Client: The target is the 30S processome protein Utp24 from Thermoproteota.

Target sequence: MEAHRMGSDKIAKRTLVLLDSNALLQLYKGVHLFEDIESALESSPEYICPDAILNELEKLSVGKGEIMRAAKLALEIAREKCKTIVTGEESGDRALIKLAAYLSEKGERVLVATSDRELRRKLSILGIKTAYYRESQHRFEVEAKDVL

Starting nanobody: EVQLVESGGGLVEAGGSLRLSCVASGLTFSDYSMAWFRQVPGQEREFVSHIIRRGEFTYYADSVKGRFTISRDNAKNAMYLQMNELKPDDTAVYYCAASTDGSPFLTDPDEYDFWGQGTQVTVSS

Predicted structure:
């Protein structure tokens, strides 16, 4: 007798982690973004990068200096680790909010990785949890408790 | 009875463009995620692109990113695939498919409940 494994897997929902450009830029400083999130979740999530976030990084990557190098690294890793969803929004913040709200409404477990305080406040109003870089701890922390 | 009918296939030179259409009947179209798959004889159906129900979020296979654009017109019960910069490797039968599942990565053919009969696209070199 063979159980229907596809149905069982869908009952055990995987966390969807949406990545903001400011979180990806921390990779250049040696921050272990993915490892920190995976450790906090005690699981392997799906990483999503809205197209607007990649576009922001691309714009930064043609500049100069340390930010340009950080953006090039962020792009390389994001293209490898993220699945890209086209949202129709040009702003990274609007793309993240729109996609996160939609996925949350559909019952997905959603986490947004961002250190932007204003974006975190907007997501909190929508009941969407965040992961953010904690400078004093030199690591990404996931917003407490109910995310897990 | 649910029906999905593809059209717009044909023969085109490499570098050319085609626009596929899929018209649906017998369902509340806006409640369905819609997708394009393609199949070369002797191979499994390959995911091309999908557009999520009620939103306009889209997702593309790596092989078609930047060249293909999926869209939908809920008032006309229609989904479209604009195919630009066509390559011989794009030659296949193209199928439209529909599912009530709202997952952002609905790339497995087994997740789709309804299928069209397909339209042939042939890209000559």
């Amino acid at each position: 007798m063979e159980a229907h494994r596809m149905g069982s897997d869908k009952i055990a929902k995987r966390t969807l982690v949406l990545l903001d450009s400011n979180a990806l830029l921390q990779l250049y400083k040696g921050v272990h973004l993915f490892e920190d999130i995976e450790s906090a979740l005690e699981s392997s999530p799906e990483y999503i990068c809205p197209d607007a976030i990649l576009n922001e990084l691309e714009k930064l990557s043609v500049g100069k200096g340390e930010i340009m190098r950080a953006a090039k690294l962020a792009l390389e890793i994001a293209r490898e680790k993220c699945k890209t969803i086209v949202t129709g929004e040009e702003s990274g913040d609007r793309a993240l909010i729109k996609l996160a709200a939609y996925l949350s409404e559909k019952g997905e477990r959603v986490l947004v990785a961002t250190s932007d305080r204003e974006l975190r406040r907007k997501l909190s109003i929508l009941g969407i949890k965040t992961a953010y870089y904690r400078e004093s701890q030199h690591r990404f922390e996931v917003e407490a408790k109910d995310v897990l | 009875e649910v029906q999905l009918v593809e059209s717009g296939g044909g023969l085109v030179e490499a570098g050319g463009s085609l626009r596929l259409s899929c018209v649906a009947s017998g369902l509340t179209f806006s409640d369905y995620s819609m997708a394009w798959f393609r199949q070369v004889p002797g191979q499994e159906r390959e995911f091309v692109s999908h557009i999520i129900r009620r939103g306009e979020f889209t997702y593309y296979a790596d092989s078609v990113k930047g060249r293909f654009t999926i869209s939908r017109d809920n008032a006309k019960n229609a989904m479209y695939l604009q195919m630009n910069e066509l390559k011989p490797d794009d030659t296949a039968v193209y199928y439209c498919a529909a599912s009530t599942d709202g997952s952002p990565f609905l790339t497995d053919p087994d997740e789709y409940d309804f299928w069209g009969q397909g339209t042939q696209v042939t890209v000559s070199s």

Consultant: Every structure and outcome here is a computed prediction, with no binding measurement behind it.

Client: Numbering each chain sequentially, with no antibody scheme, what does the binder mutation D101->T do?

Consultant: D101 sits in CDR3 and has no consistent contact with the target. The candidate comes out behind in the prediction, so the starting design remains our template. The mutant cannot be placed on the target reliably, and the contacts don't explain the loss.

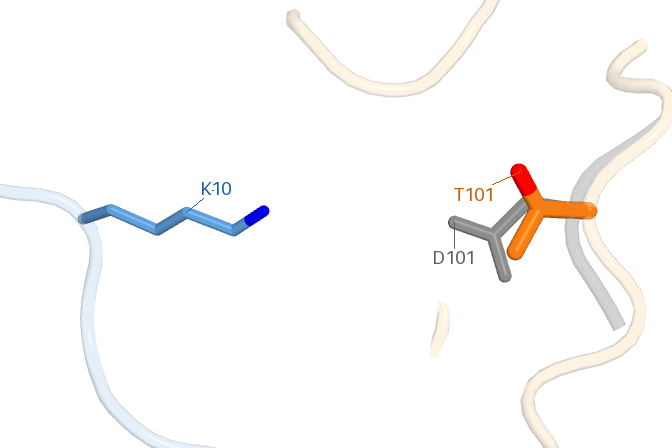
D101->T near target K10, with the old side chain in gray, the new one in orange and the target in blue. Throughout, dashed lines are the polar contacts of just the one model drawn; the text follows the consensus of the predictions, so the two can differ.

Client: What about F105->Y, also in CDR3?

Consultant: F105 rests against target I48, K83 and I85. Predicted affinity rises, and this candidate becomes the template. The tyrosine still meets target K83 and I85, and both touches and hydrogen-bonds to E46. Its hydroxyl probably suits a site where a hydrophobic patch borders a carboxylate.

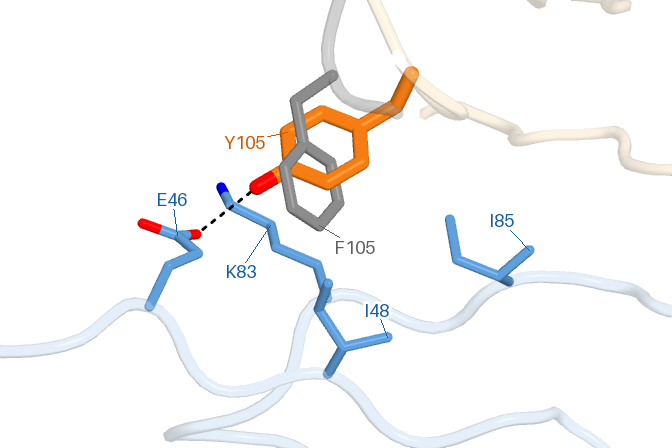
F105->Y with target E46, I48, K83 and I85.

Client: How does Y59->K fare in CDR2?

Consultant: Y59 lies along target strand residues K83, T84 and I85. The mutation is predicted to weaken binding greatly and is dropped. No dependable binding arrangement emerges, so any reason is tentative, but lysine removes a broad ring and may bring positive charge near target K83.

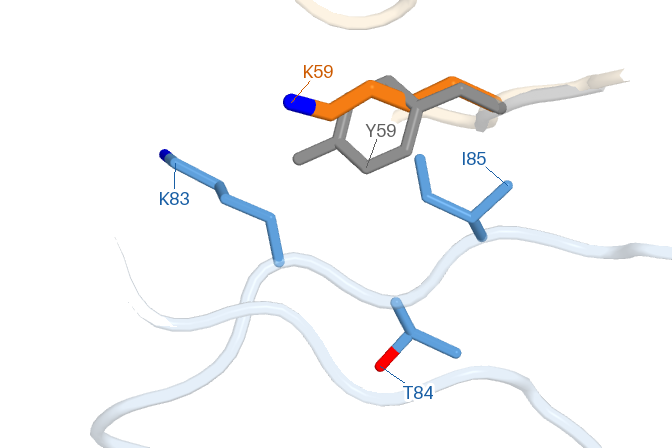
Y59->K laid onto the template's pose, beside target K83, T84 and I85.

Client: And Y59->R?

Consultant: This replaces the same tyrosine on target K83, T84 and I85. Predicted affinity falls sharply, so Y59 stays. The binder's placement is again uncertain. Arginine's flat, positively charged end seems a poor substitute for the aromatic ring.

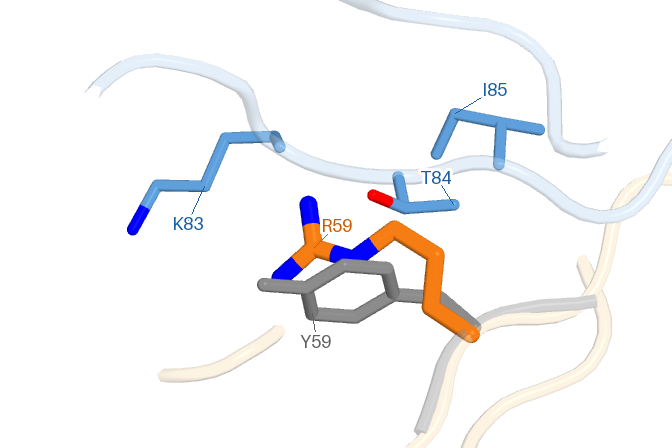
Y59->R laid onto the template's pose, beside target K83, T84 and I85.

Client: What happens with G102->D in CDR3?

Consultant: Binder G102 hydrogen-bonds through its backbone to target Y102. The mutation is predicted to strengthen binding greatly and joins the template. Aspartate keeps that backbone bond and adds a side-chain hydrogen bond to the same tyrosine, which likely anchors the loop more firmly.

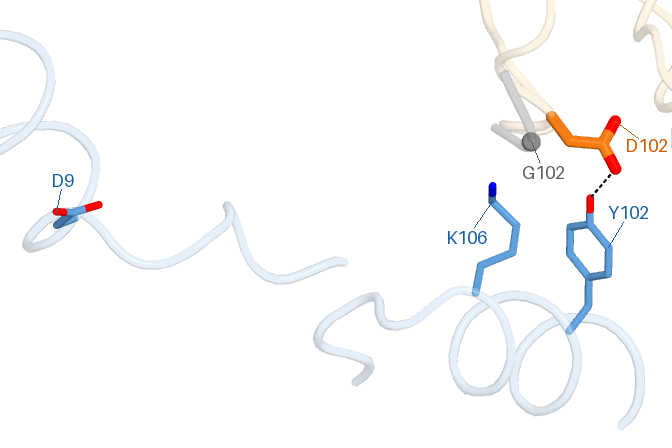
G102->D with target D9, Y102 and K106.

Client: And P109->E, further along that loop?

Consultant: P109 makes no lasting contact with the target. Predicted affinity is essentially unchanged, and the template keeps proline. Glutamate finds no partner either, which may be why it matters little, although binder Y105 loses its packing against target E46.

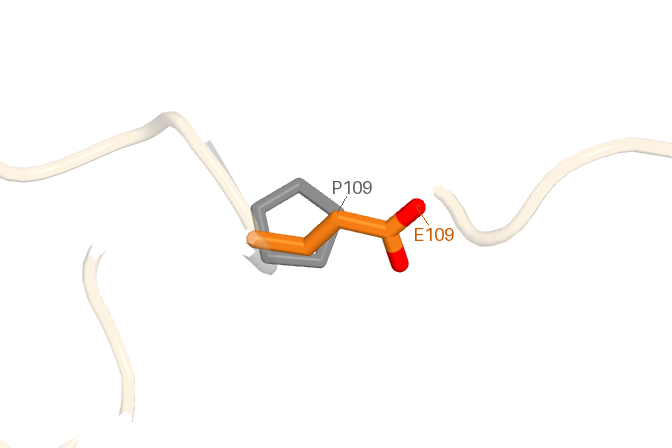
P109->E, with no target residue close enough to be drawn.

Client: What do you make of Y59->Q/S103->W?

Consultant: Y59 covers target K83, T84 and I85, while S103 in CDR3 only grazes target K106. The pair comes out far behind in the prediction, and neither mutation is kept. The binder shifts, with Q59 just brushing target T84 and W103 lying on target L16 and L103. Binder P104 gains contact with target Y102, but Y105 loses its packing on target E46 and I48. Losing Y59 is a plausible cause, given the earlier substitutions, though this candidate cannot separate the two mutations.

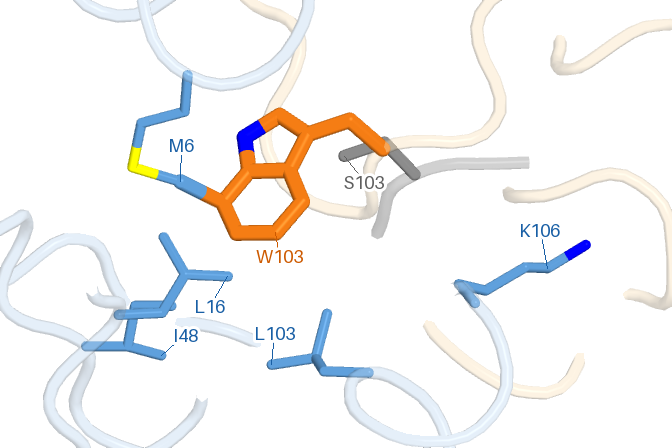
S103->W with target M6, L16, I48, L103 and K106.

Client: What about S103->Y alone?

Consultant: Here the serine's light touch on target K106 is replaced with Y59 intact. The mutation is predicted to be tolerated, with no clear gain, so the template stands. The tyrosine meets target L16 and E108, the binder shifts, and its P104 reaches target Y102. There appears to be room for a ring, but these added contacts bring no net advantage.

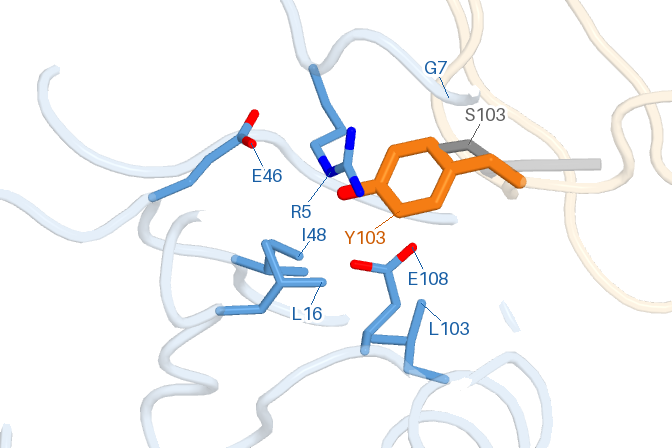
S103->Y amid target residues including L16, L103 and E108.

Client: How does T58->I do in CDR2?

Consultant: T58 forms a backbone-to-backbone hydrogen bond with target V86. The candidate comes out level in the prediction and is not adopted. Isoleucine keeps the bond, and binder P104 picks up target Y102. A main-chain interaction presumably depends little on which of these side chains is attached.

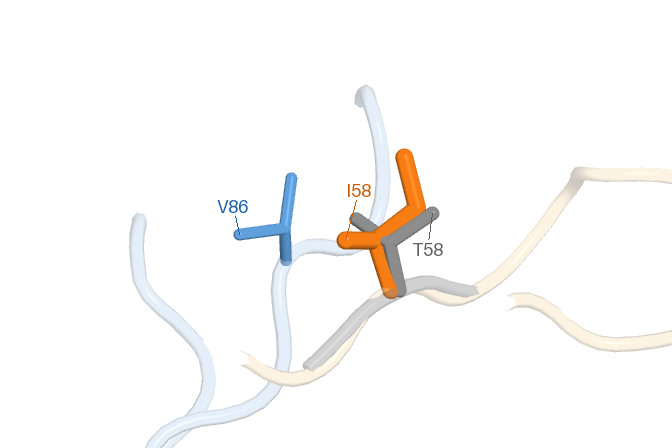
T58->I beside target V86.

Client: And Y59->K/Y105->H together?

Consultant: In the template, Y59 contacts target K83, T84 and I85, and Y105 sits against target E46, I48, K83 and I85. The combination is predicted to be very damaging, so both tyrosines stay. K59 hydrogen-bonds to the backbone of target T84 and touches I85, while H105 rests on target L16 instead of the tyrosine's partners. Reduced packing across the target's strands probably hurts, though each mutation's share is unclear.

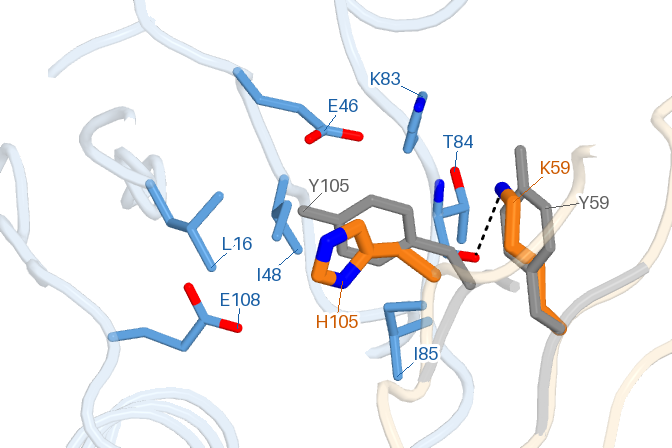
Y59->K/Y105->H amid target residues including L16, E46, I48, K83, T84 and I85.

Client: What does R54->S/S103->F give?

Consultant: R54 in CDR2 has no stable target partner, and S103 only skims target K106. This candidate comes out ahead in the prediction, and both mutations enter the template. S54 has no steady partner either, while F103 nestles among target M6, L16, L103 and E108. Binder E56 gains a salt bridge to target K98 and P104 gains contact with target Y102, though Y59 loses target I85. Phenylalanine plausibly suits this largely hydrophobic patch, and removing arginine might free E56, but neither mutation can take the credit alone.

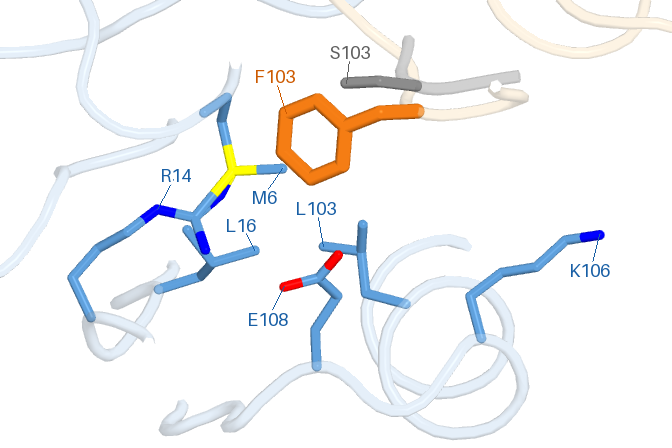
S103->F with target M6, R14, L16, L103, K106 and E108.

Client: What follows from E56->T in CDR2?

Consultant: E56 makes that salt bridge to target K98. Predicted affinity falls steeply, and glutamate is retained. Threonine still touches target K98 but cannot pair with its charge, which is the likely cost. Elsewhere, binder Y59 regains target I85, and Y105 stops packing against target E46.

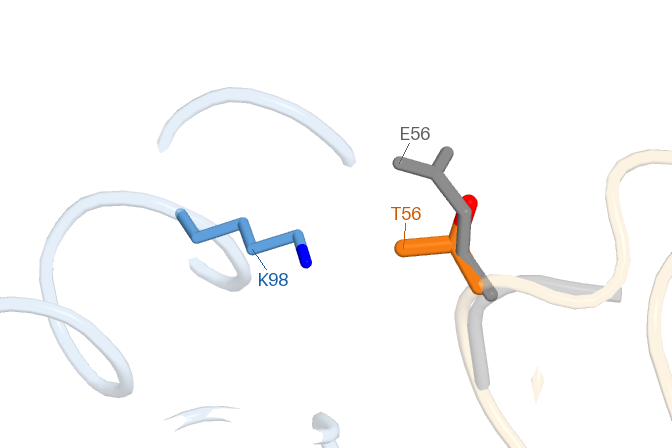
E56->T beside target K98.

Client: And E56->K?

Consultant: This reverses the charge paired with target K98. It is predicted to weaken binding severely and is discarded. The binder adopts a different orientation, with K56 hydrogen-bonding to the backbone of target S104 and leaning on target E105. Losing the salt bridge, perhaps compounded by repulsion from K98, probably disfavors the template's arrangement.

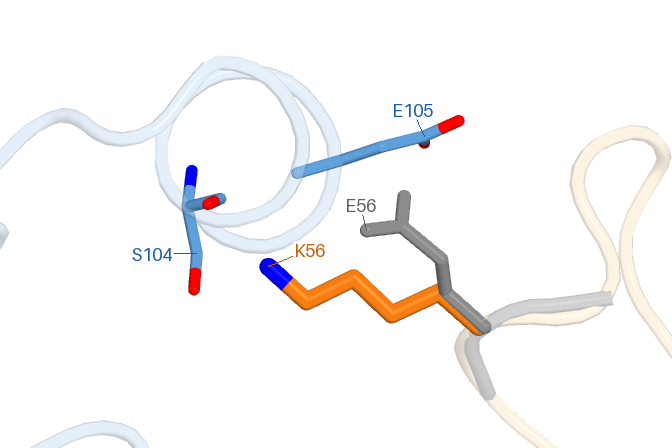
E56->K near target S104 and E105, with the old binder laid onto the new pose.

Client: How about its neighbor, F57->N?

Consultant: F57 is tucked against target I85, T87, K98, L99 and Y102, spanning strand and helix. The candidate comes out far behind in the prediction, leaving the template unchanged. The binder docks differently, and asparagine holds no persistent contact. A small polar side chain likely cannot fill the space the ring occupies.

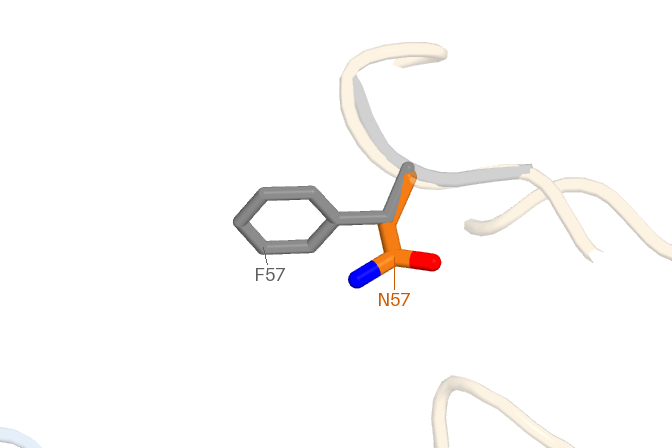
F57->N with the old binder laid onto the new pose and no target residue close enough to be drawn.

Client: What does F103->D do in CDR3?

Consultant: F103 contacts target M6, L16, L103 and E108. The mutation is predicted to be damaging, so phenylalanine stays. Aspartate forms salt bridges with target K10 and K106 but sits near the negative E108. Those new pairs apparently fail to offset the repulsion and the lost hydrophobic packing.

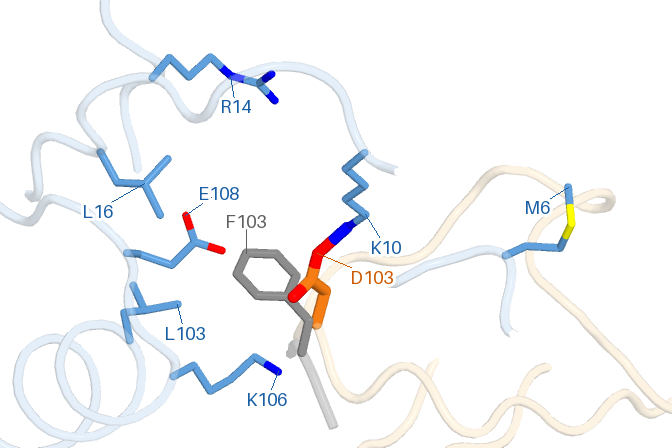
F103->D amid target residues including M6, K10, L16, L103, K106 and E108.

Client: And Y59->V?

Consultant: Y59 now lies against target K83 and T84. Predicted affinity falls, and the mutation is left out. Valine touches target I85 instead. Binder P104 loses target L103, and Y105 loses both its hydrogen bond and its packing with target E46. Since valine is uncharged, charge alone seems unlikely to explain the losses at this position, and the tyrosine may help seat CDR3 as well.

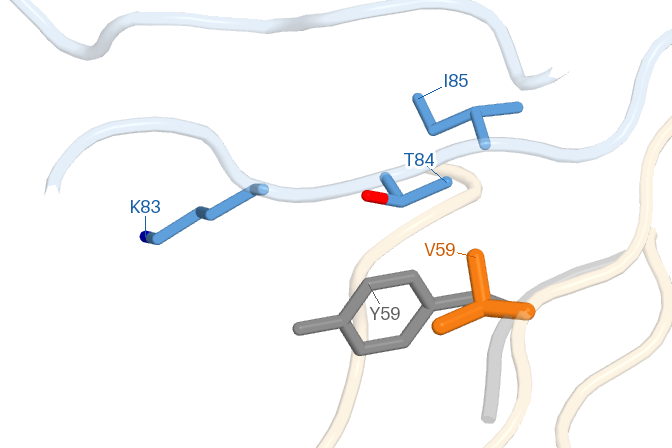
Y59->V with target K83, T84 and I85.

Client: What about P104->S in the binder's CDR3?

Consultant: P104 presses against target I85, Y102 and L103. Serine is predicted to be highly damaging, so proline remains. The complex is too uncertain for new contacts to be assigned. Proline may supply both a nonpolar surface and a rigid bend that positions the neighboring rings.

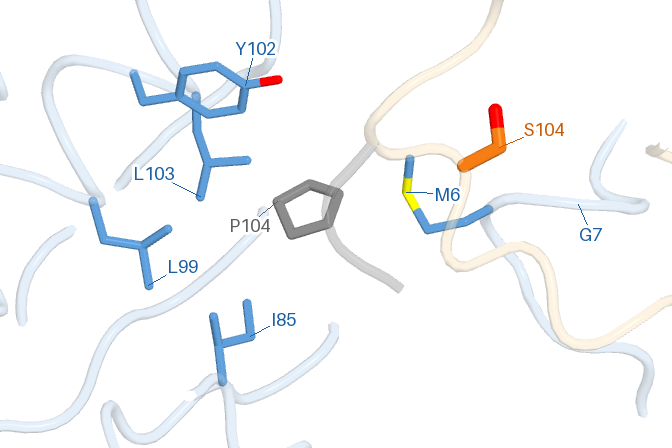
P104->S laid onto the template's pose, with target M6, G7, I85, L99, Y102 and L103.

Client: How does Y105->H fare by itself?

Consultant: Y105 hydrogen-bonds to target E46 and fits against E46, I48, K83 and I85. The candidate comes out behind in the prediction, and the template keeps tyrosine. Histidine preserves all those contacts, and binder Y59 regains target I85, so the contacts don't account for the drop. The smaller, more polar ring may fill the site less well.

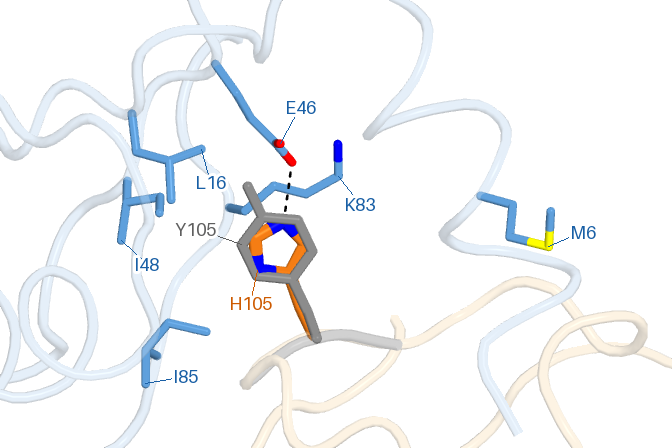
Y105->H with target M6, L16, E46, I48, K83 and I85.

Client: Which design is best overall?

Consultant: The one carrying R54->S/G102->D/S103->F/F105->Y. It comes out far ahead of the starting nanobody in the prediction, and its interface is modelled with confidence.

Final sequence: EVQLVESGGGLVEAGGSLRLSCVASGLTFSDYSMAWFRQVPGQEREFVSHIIRSGEFTYYADSVKGRFTISRDNAKNAMYLQMNELKPDDTAVYYCAASTDDFPYLTDPDEYDFWGQGTQVTVSS

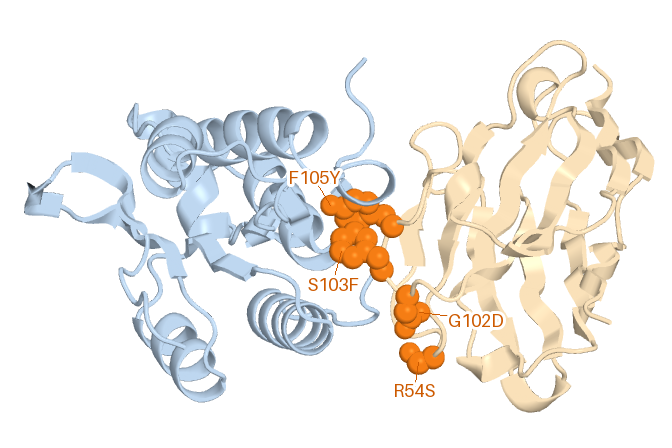
The whole final complex, with the target pale blue, the binder pale orange and the side chains that differ from the start as orange spheres.

Client: So what does this target want from a binder?

Consultant: The predictions favor aromatic packing from CDR2 and CDR3, bordered by matched polar partners. In CDR2, that means phenylalanine at 57 between the target's strand and helix, tyrosine at 59 along target K83 and T84, and a negative charge at 56 facing target K98. Binder position 58 bonds to target V86 through its backbone and accepts threonine or isoleucine.

In CDR3, they favor aspartate at 102, which hydrogen-bonds to target Y102 and, in the final model, forms a salt bridge with target K106. Proline suits 104, and tyrosine at 105 combines packing with a hydrogen bond to target E46. Phenylalanine at 103 covers the patch around target M6, L16 and L103, although its gain appears only alongside R54->S, and tyrosine there is merely tolerated.

The predictions argue against removing or reversing the binder's charge at 56, putting small polar residues at 57 or 104, exchanging the ring at 59 for a positive or smaller side chain, and placing aspartate at 103 or histidine at 105.